The target is an IPT/TIG domain-containing protein from an unclassified Streptomyces, possibly just one domain of the full protein. The surface the binder covers is a stretch of beta strands and neighboring loops, with prolines, small side chains and a few charged groups. The binder is a helical minibinder of 94 residues.

Target sequence: MPASHPAGDARDTPCSHGTRTTHGPTHHYTYLAVPAVSSLNPSSGPALGGTAVTLTGSGLTYADEVRFGSVPVPFTAVSDTQIIAVAPAGVPGTVTVVVRTPAGTASGIPYQYVT

Starting binder: SERRRLLREALEERKTSVRQFAADARREGRPILADIIEAFVAEAENRLNSPLESDIDRAERNLDGLHANLSPYPRYRHLSRRQRYLERLRRRQQ

Structure prediction before any mutation:
Amino acid sequence: MPASHPAGDARDTPCSHGTRTTHGPTHHYTYLAVPAVSSLNPSSGPALGGTAVTLTGSGLTYADEVRFGSVPVPFTAVSDTQIIAVAPAGVPGTVTVVVRTPAGTASGIPYQYVT
Amino acid sequence: SERRRLLREALEERKTSVRQFAADARREGRPILADIIEAFVAEAENRLNSPLESDIDRAERNLDGLHANLSPYPRYRHLSRRQRYLERLRRRQQ
Repeated sequence: MPASHPAGDARDTPCSHGTRTTHGPTHHYTYLAVPAVSSLNPSSGPALGGTAVTLTGSGLTYADEVRFGSVPVPFTAVSDTQIIAVAPAGVPGTVTVVVRTPAGTASGIPYQYVT
Repeated sequence: SERRRLLREALEERKTSVRQFAADARREGRPILADIIEAFVAEAENRLNSPLESDIDRAERNLDGLHANLSPYPRYRHLSRRQRYLERLRRRQQ
């Protein structure tokens, strides 16, 4: 049988990924880069929604929310530079697409809802 | 906890909508869309098994996203008991 689960992860085991040690008197912190989105493909779609939109940028691996305007949407982080998200139904006009990670929120980028 | 239980109930009801949506999307030649929606449900389910509150928060955001994407379409609209209750309250306030 494969032993694919991490051992002792909930215990007092030090991590080697630049995270703090649990018993050290001082921890080293690394600031993660704030995410950025540089383009959408497509940058427009039907007001009914359902368009698969590829967001291209940086720092996207740990994205935990994507919104079109105020609406959170299903998405998958494909890589550190790409997310594929599903545009929701909306009102014709422009909304701002935003990506959030633990390191911060990417500056918004416009998406056009067309009739 | 009560929050986890309510979120799991909402997730189970949403799975029916997602199953229908994904099948239709694949039939219409959009398999990537189906895969994304199914993965989003699976992620929420896995996170609801975690003891961490941050995972529960993420699962709730996933459920909000699924609701927002499917609820405008009557074919895929399956409201949870909680959401049906909230909808009734909103209508009575009008």

Every structure and binding outcome here is a computed prediction, and none has been measured. Each variant is built on the incumbent, the best design so far, and compared with it. The first incumbent is the starting binder, which has no reliably predicted position on the target.

## Variant 1: F40W

Predicted affinity decreases with F40W, in the binder's second helix. Tryptophan keeps the position aromatic while adding bulk. Neither version settles into a dependable pose, so there are no contacts to explain the decline.

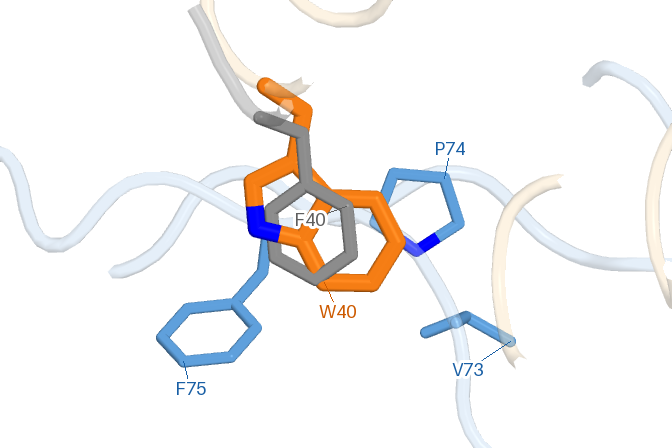
F40W near target V73, P74 and F75, with the old side chain in gray, the new one in orange and target residues in blue. Dashes in these pictures mark polar contacts in a single prediction; a bond that most other predictions lack is treated as absent in the text.

## Variant 2: F40V and Y73R

The F40V and Y73R variant is predicted to be less able to bind the target. It removes aromatic rings from helix 2 and from a binder loop, adding a positive charge to the latter. The pose stays uncertain, and either mutation could be responsible.

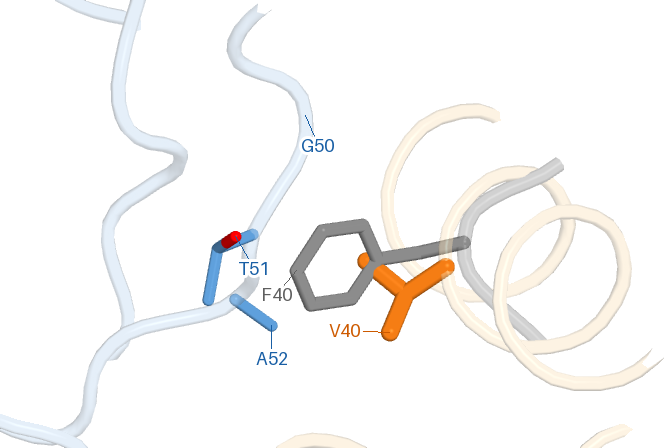
F40V with target G50, T51 and A52.

## Variant 3: I36N and F40E

I36N with F40E is expected to lower affinity. These positions lie a turn apart on helix 2, so a greasy patch becomes polar and acidic. That may remove a useful binding surface, though the model cannot place the binder well enough to tell.

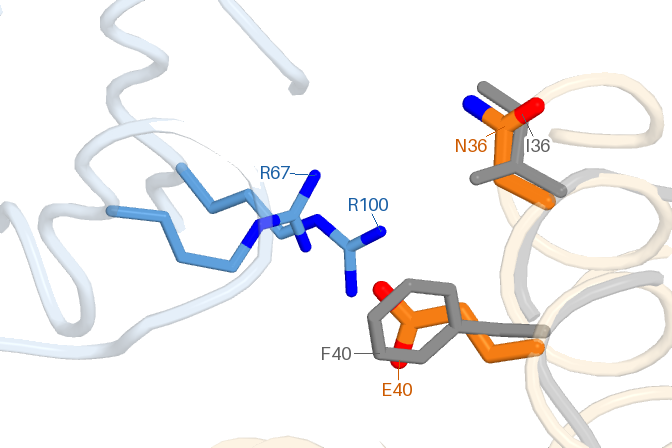
I36N and F40E with target R67 and R100.

## Variant 4: F40I

Modelled affinity falls after F40I. Isoleucine is hydrophobic like phenylalanine, but branched and shorter. Docking remains unresolved, so all we learn is that this aliphatic side chain is a poorer choice than the ring.

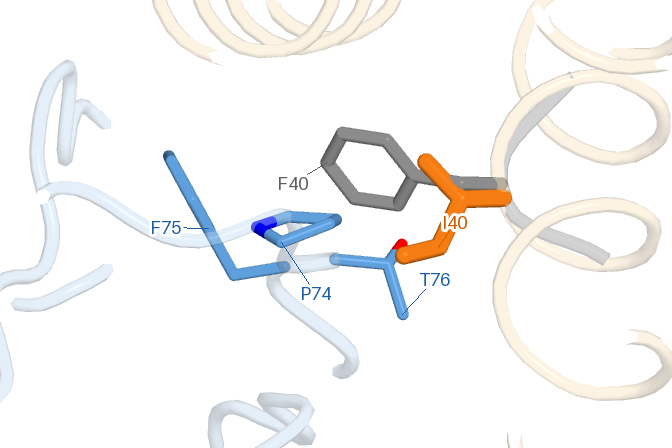
F40I with target P74, F75 and T76.

## Variant 5: R58E and G65Q

R58E and G65Q together leave the binder less able to bind, by prediction. Both are in helix 3, where one reverses a charge and the other replaces glycine with a long polar side chain. With no trustworthy pose, their effects cannot be untangled.

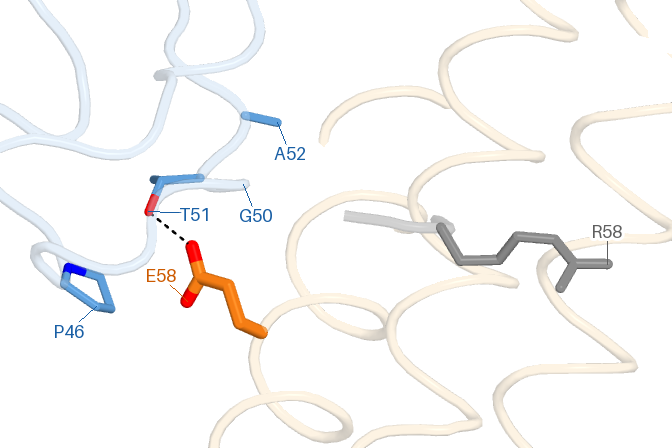
R58E with target P46, G50, T51 and A52.

## Variant 6: N69E

N69E is expected to weaken binding. It exchanges a neutral amide on helix 3 for a longer acid. A charge would be costly if this position has to be buried, but the binder's placement is too doubtful to confirm that.

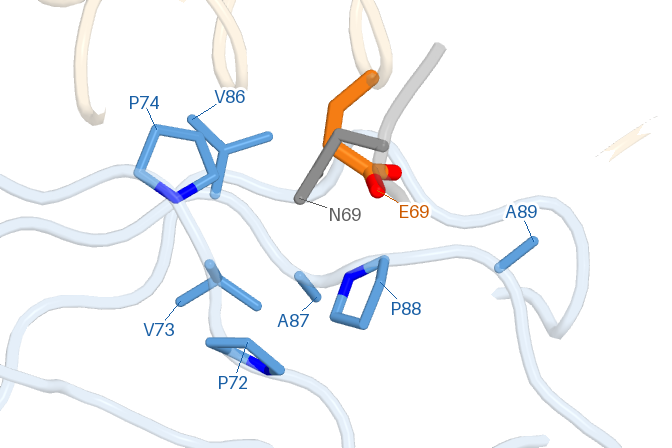
N69E with target P72, P74, V86 and P88.

## Variant 7: A68Q

Predicted affinity is roughly maintained with A68Q. The glutamine, on helix 3, rests against target V71, whereas the alanine version has no reliable pose. The contact brings no clear advantage, and the starting binder remains the incumbent.

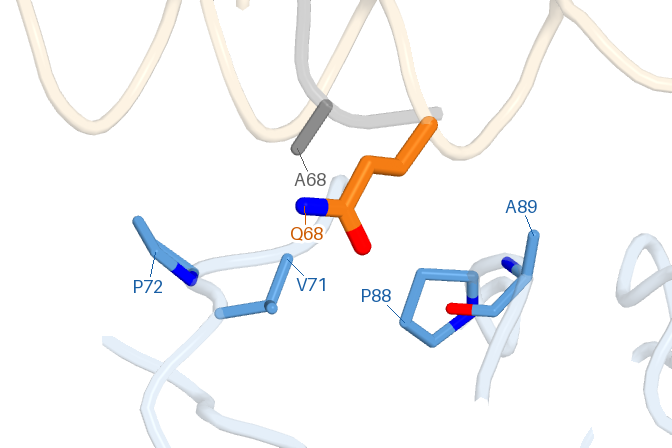
A68Q with target V71, P72, P88 and A89.

## Variant 8: I36R

The I36R variant is predicted to bind less well. A compact hydrophobic residue on helix 2 becomes long and positively charged. This hints that the position prefers to be nonpolar, although there is no credible complex in which to check.

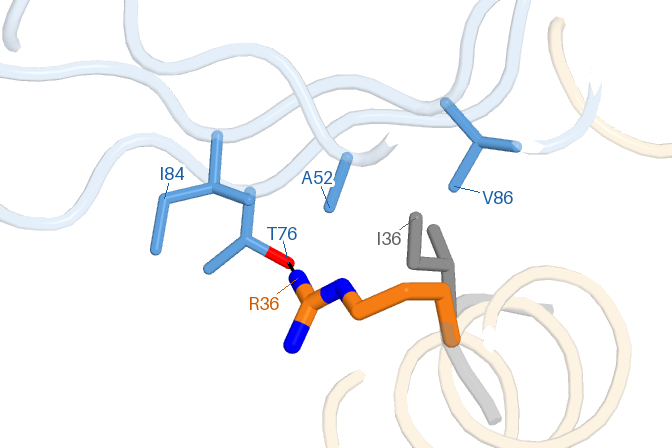
I36R with target A52, T76, I84 and V86.

## Variant 9: F40Y

F40Y is expected to raise affinity. The binder now has a defined pose, in which Y40 lies against target V73 and P74 and makes a hydrogen bond to the backbone of V73.

Tyrosine differs from phenylalanine only by a hydroxyl. A plausible reading is that the ring covers nonpolar surface while its polar tip helps fix the orientation, a combination that the tryptophan and isoleucine tried here do not reproduce. This variant becomes the incumbent.

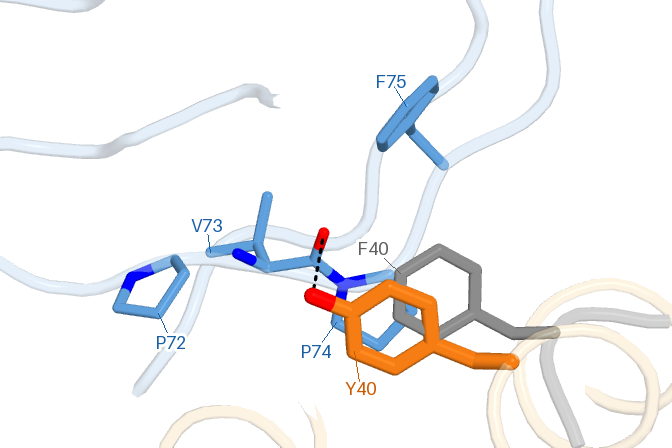
F40Y with target P72, V73, P74 and F75.

## Variant 10: G65A and Y73N

Computed affinity increases with G65A and Y73N. On helix 3, G65 only grazes target P72, while A65 nestles against both P72 and V73. The binder's loop gives something up: Y73 hydrogen-bonds to the backbone of target L48 and G49, but N73 merely brushes L48.

Elsewhere, binder L33 reaches target A52, while Y40 loses its packing with target V73 and R58 with target D64. Alanine may fill a small gap and steady the helix, though the pair cannot be credited separately. Both mutations are carried forward.

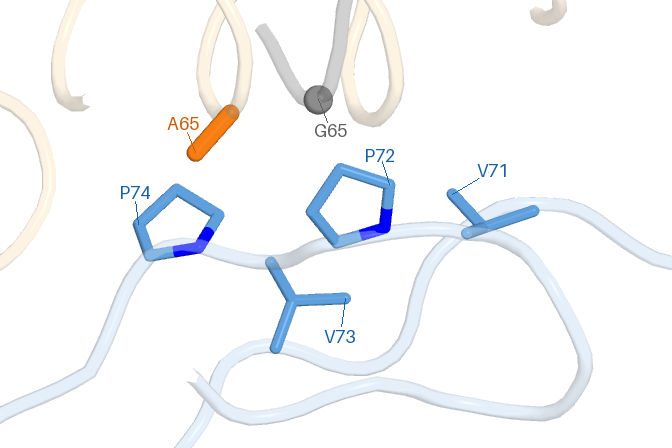
G65A with target V71, P72, V73 and P74.

## Variant 11: I36H and A65D

The I36H and A65D variant is predicted to be far less able to bind. In the incumbent, I36 sits among target P74, F75, T76, I84 and V86, and A65 meets P72 and V73. After the mutations, the model no longer finds a convincing pose. Pressing a polar ring and an acid against these mostly nonpolar surfaces is probably costly, though either could dominate.

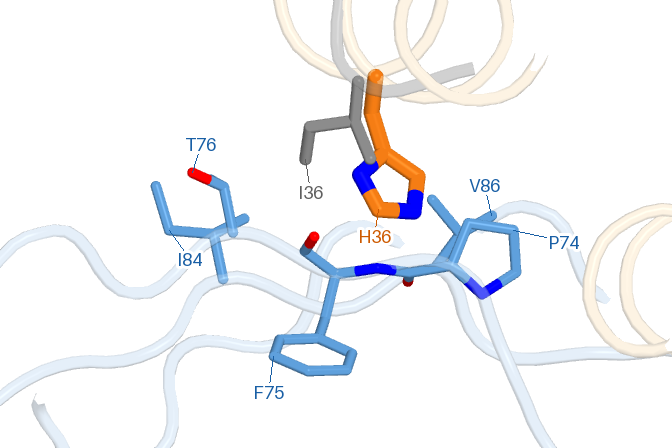
I36H with target P74, F75, T76, I84 and V86.

## Variant 12: I32W and I36M

I32W with I36M is expected to lower affinity sharply. On helix 2, W32 keeps the isoleucine's contact with target I84 and adds A52, which binder L33 loses. M36 still touches target F75, T76 and V86 but lets go of P74 and I84.

Both replacements are hydrophobic, so shape is the likelier problem. A bulky ring or a longer, flexible chain may keep the helix from seating closely.

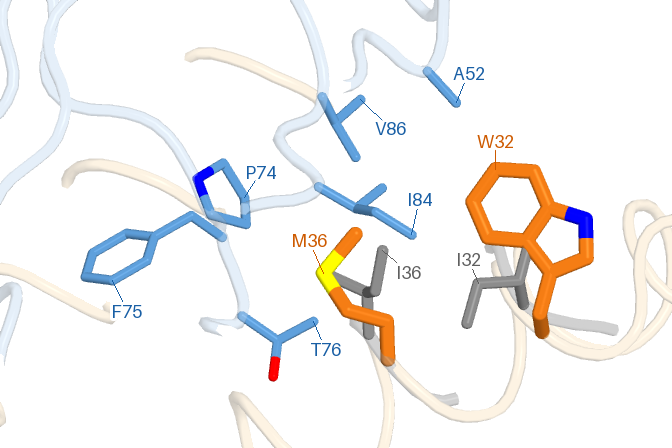
I32W and I36M with target A52, F75, T76, I84 and V86.

## Variant 13: I36V

Predicted affinity rises greatly with I36V. Valine retains target F75, I84 and V86, giving up the isoleucine's contacts with P74 and T76. Helix 3 responds too: R58 hydrogen-bonds to the backbone of target A63 and leans on target D64, while R61 comes near the similarly charged target R100.

Removing a single carbon seems to let the whole binder settle better, suggesting that position 36 needs a small, nonpolar side chain. I36V joins the incumbent.

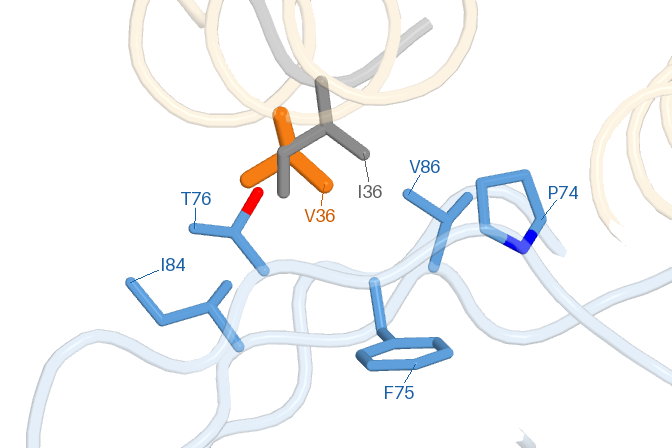
I36V with target P74, F75, T76, I84 and V86.

## Variant 14: R58E

On its own, R58E is predicted to leave the binder less able to bind. The glutamate still touches target D64, but the hydrogen bond to the A63 backbone disappears and two negative charges now sit close together. Arginine likely suits this spot because it can donate a hydrogen bond and complement the nearby acid.

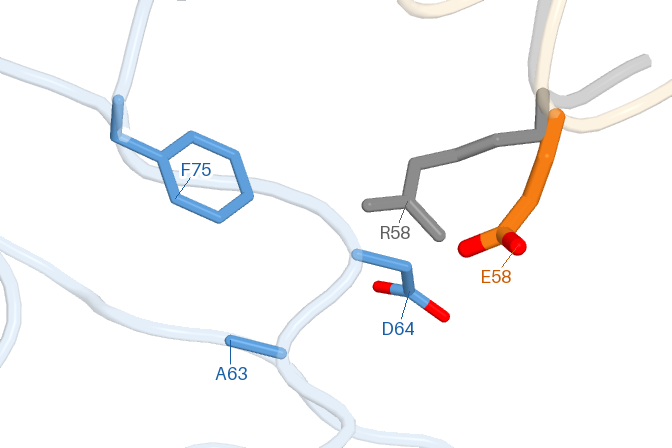
R58E with target A63, D64 and F75.

## Variant 15: I37M and N69F

I37M and N69F are expected to strengthen binding. On helix 2, M37 touches target P74 just as isoleucine does. On helix 3, F69 gives up the asparagine's hydrogen bond to the target P72 backbone, keeps P74 and P88, and extends to G50 and V86.

Covering more nonpolar surface could outweigh the lost bond. The contacts point toward F69, but methionine may contribute as well. Both enter the incumbent.

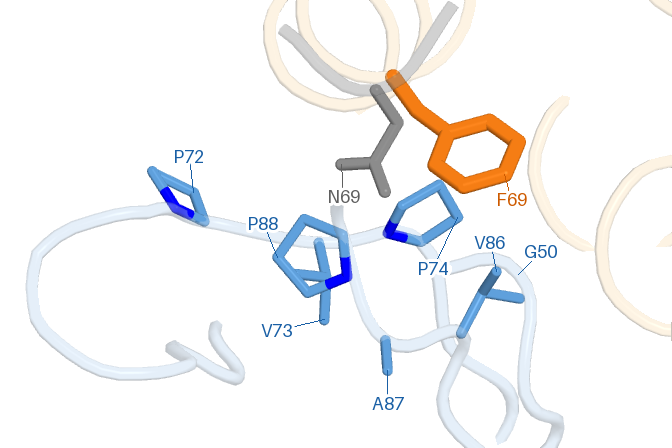
N69F with target G50, P72, P74, V86 and P88.

## Variant 16: D64I and R90Y

Modelled affinity is about the same after D64I and R90Y. Neither original binder residue, on helices 3 and 4 respectively, has a lasting contact with the target. Now I64 skims target P72 and Y90 rests on it. Binder R61 also meets target D64, and Q94 hydrogen-bonds to the side chain and backbone of target S70.

These additions may be too peripheral to matter, and the incumbent stands.

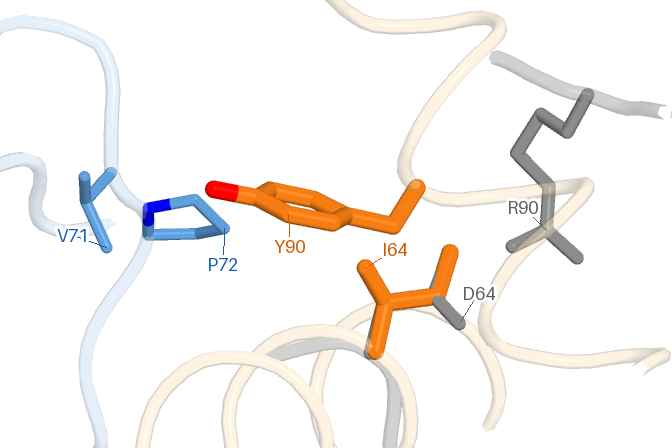
D64I and R90Y with target V71 and P72.

## Variant 17: Y40A and A65Q

The Y40A and A65Q variant is predicted to bind much more weakly. By now the incumbent's Y40 lies across target P74 and F75, and alanine makes only a glancing contact with F75. Q65 keeps target P72 and V73. Binder A39 gains target T76, while R58 slips off target D64.

Losing the ring probably leaves a hole in the interface, although glutamine may also crowd a spot that suits alanine.

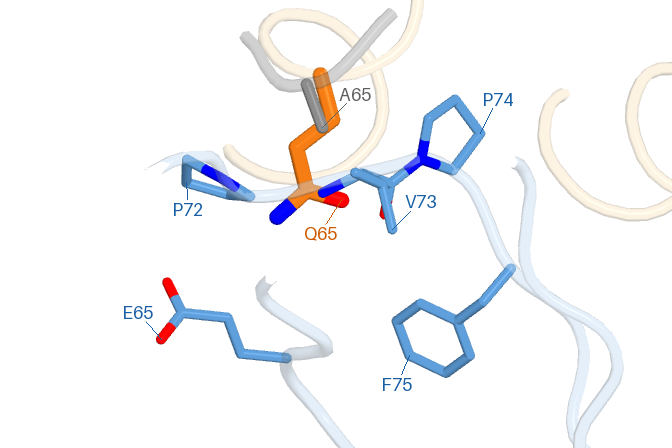
A65Q with target E65, P72, V73, P74 and F75.

## Variant 18: Y40W and F69Y

Y40W with F69Y is expected to reduce affinity greatly. W40 keeps target P74 and F75 and adds V73, while Y69 retains V86 and P88 but loses G50 and P74. Binder V36 picks up target P74, but helix 3 loosens: R58 loses its hydrogen bond to A63, A65 leaves V73, and L66 leaves P74.

Both rings grow, and either might pry the binder from its close fit. The incumbent stays.

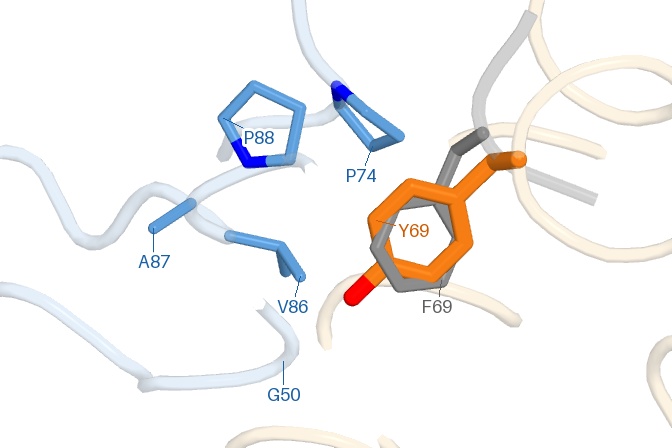
F69Y with target G50, P74, V86, A87 and P88.

## What this target wants

The best design overall is variant 15, carrying I36V, I37M, F40Y, G65A, N69F and Y73N. Its interface is modelled with confidence, and it is predicted to bind far better than the starting binder.

Final binder: SERRRLLREALEERKTSVRQFAADARREGRPILADVMEAYVAEAENRLNSPLESDIDRAERNLDALHAFLSPNPRYRHLSRRQRYLERLRRRQQ

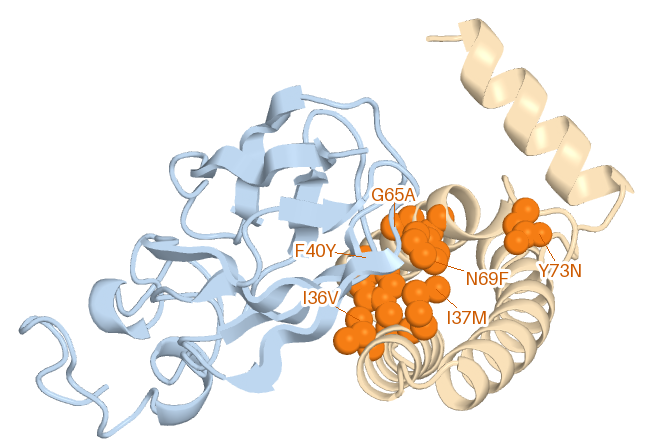
The final complex, with the target in pale blue, the binder in pale orange and side chains that differ from the start as orange spheres.

The predictions favor a closely fitted, mostly nonpolar face formed by helices 2 and 3. At its center, binder position 36 does best as valine, which in the final model meets target F75, T76, I84 and V86. Position 40 favors tyrosine, with its ring over target P74 and F75. Around them, binder I32 covers target I84, L33 covers V86, and M37 and L66 flank P74.

On helix 3, the favored designs have a small alanine at 65 against target P72 and V73, and a phenylalanine at 69 spanning target G50, P74, V86 and P88, though each arrived with a second mutation. Position 58 favors arginine beside target A63 and D64.

The predictions argue against an acid at 58, charged or polar residues at 36, and replacing the tyrosine at 40 with a smaller aliphatic residue or tryptophan. Designs with added bulk at 32 or 69, or an acid at 65, also fare badly, with the caveat that these are tested in pairs. Extra contacts at the rim bring no clear predicted gain, so the fit of the central side chains deserves attention first.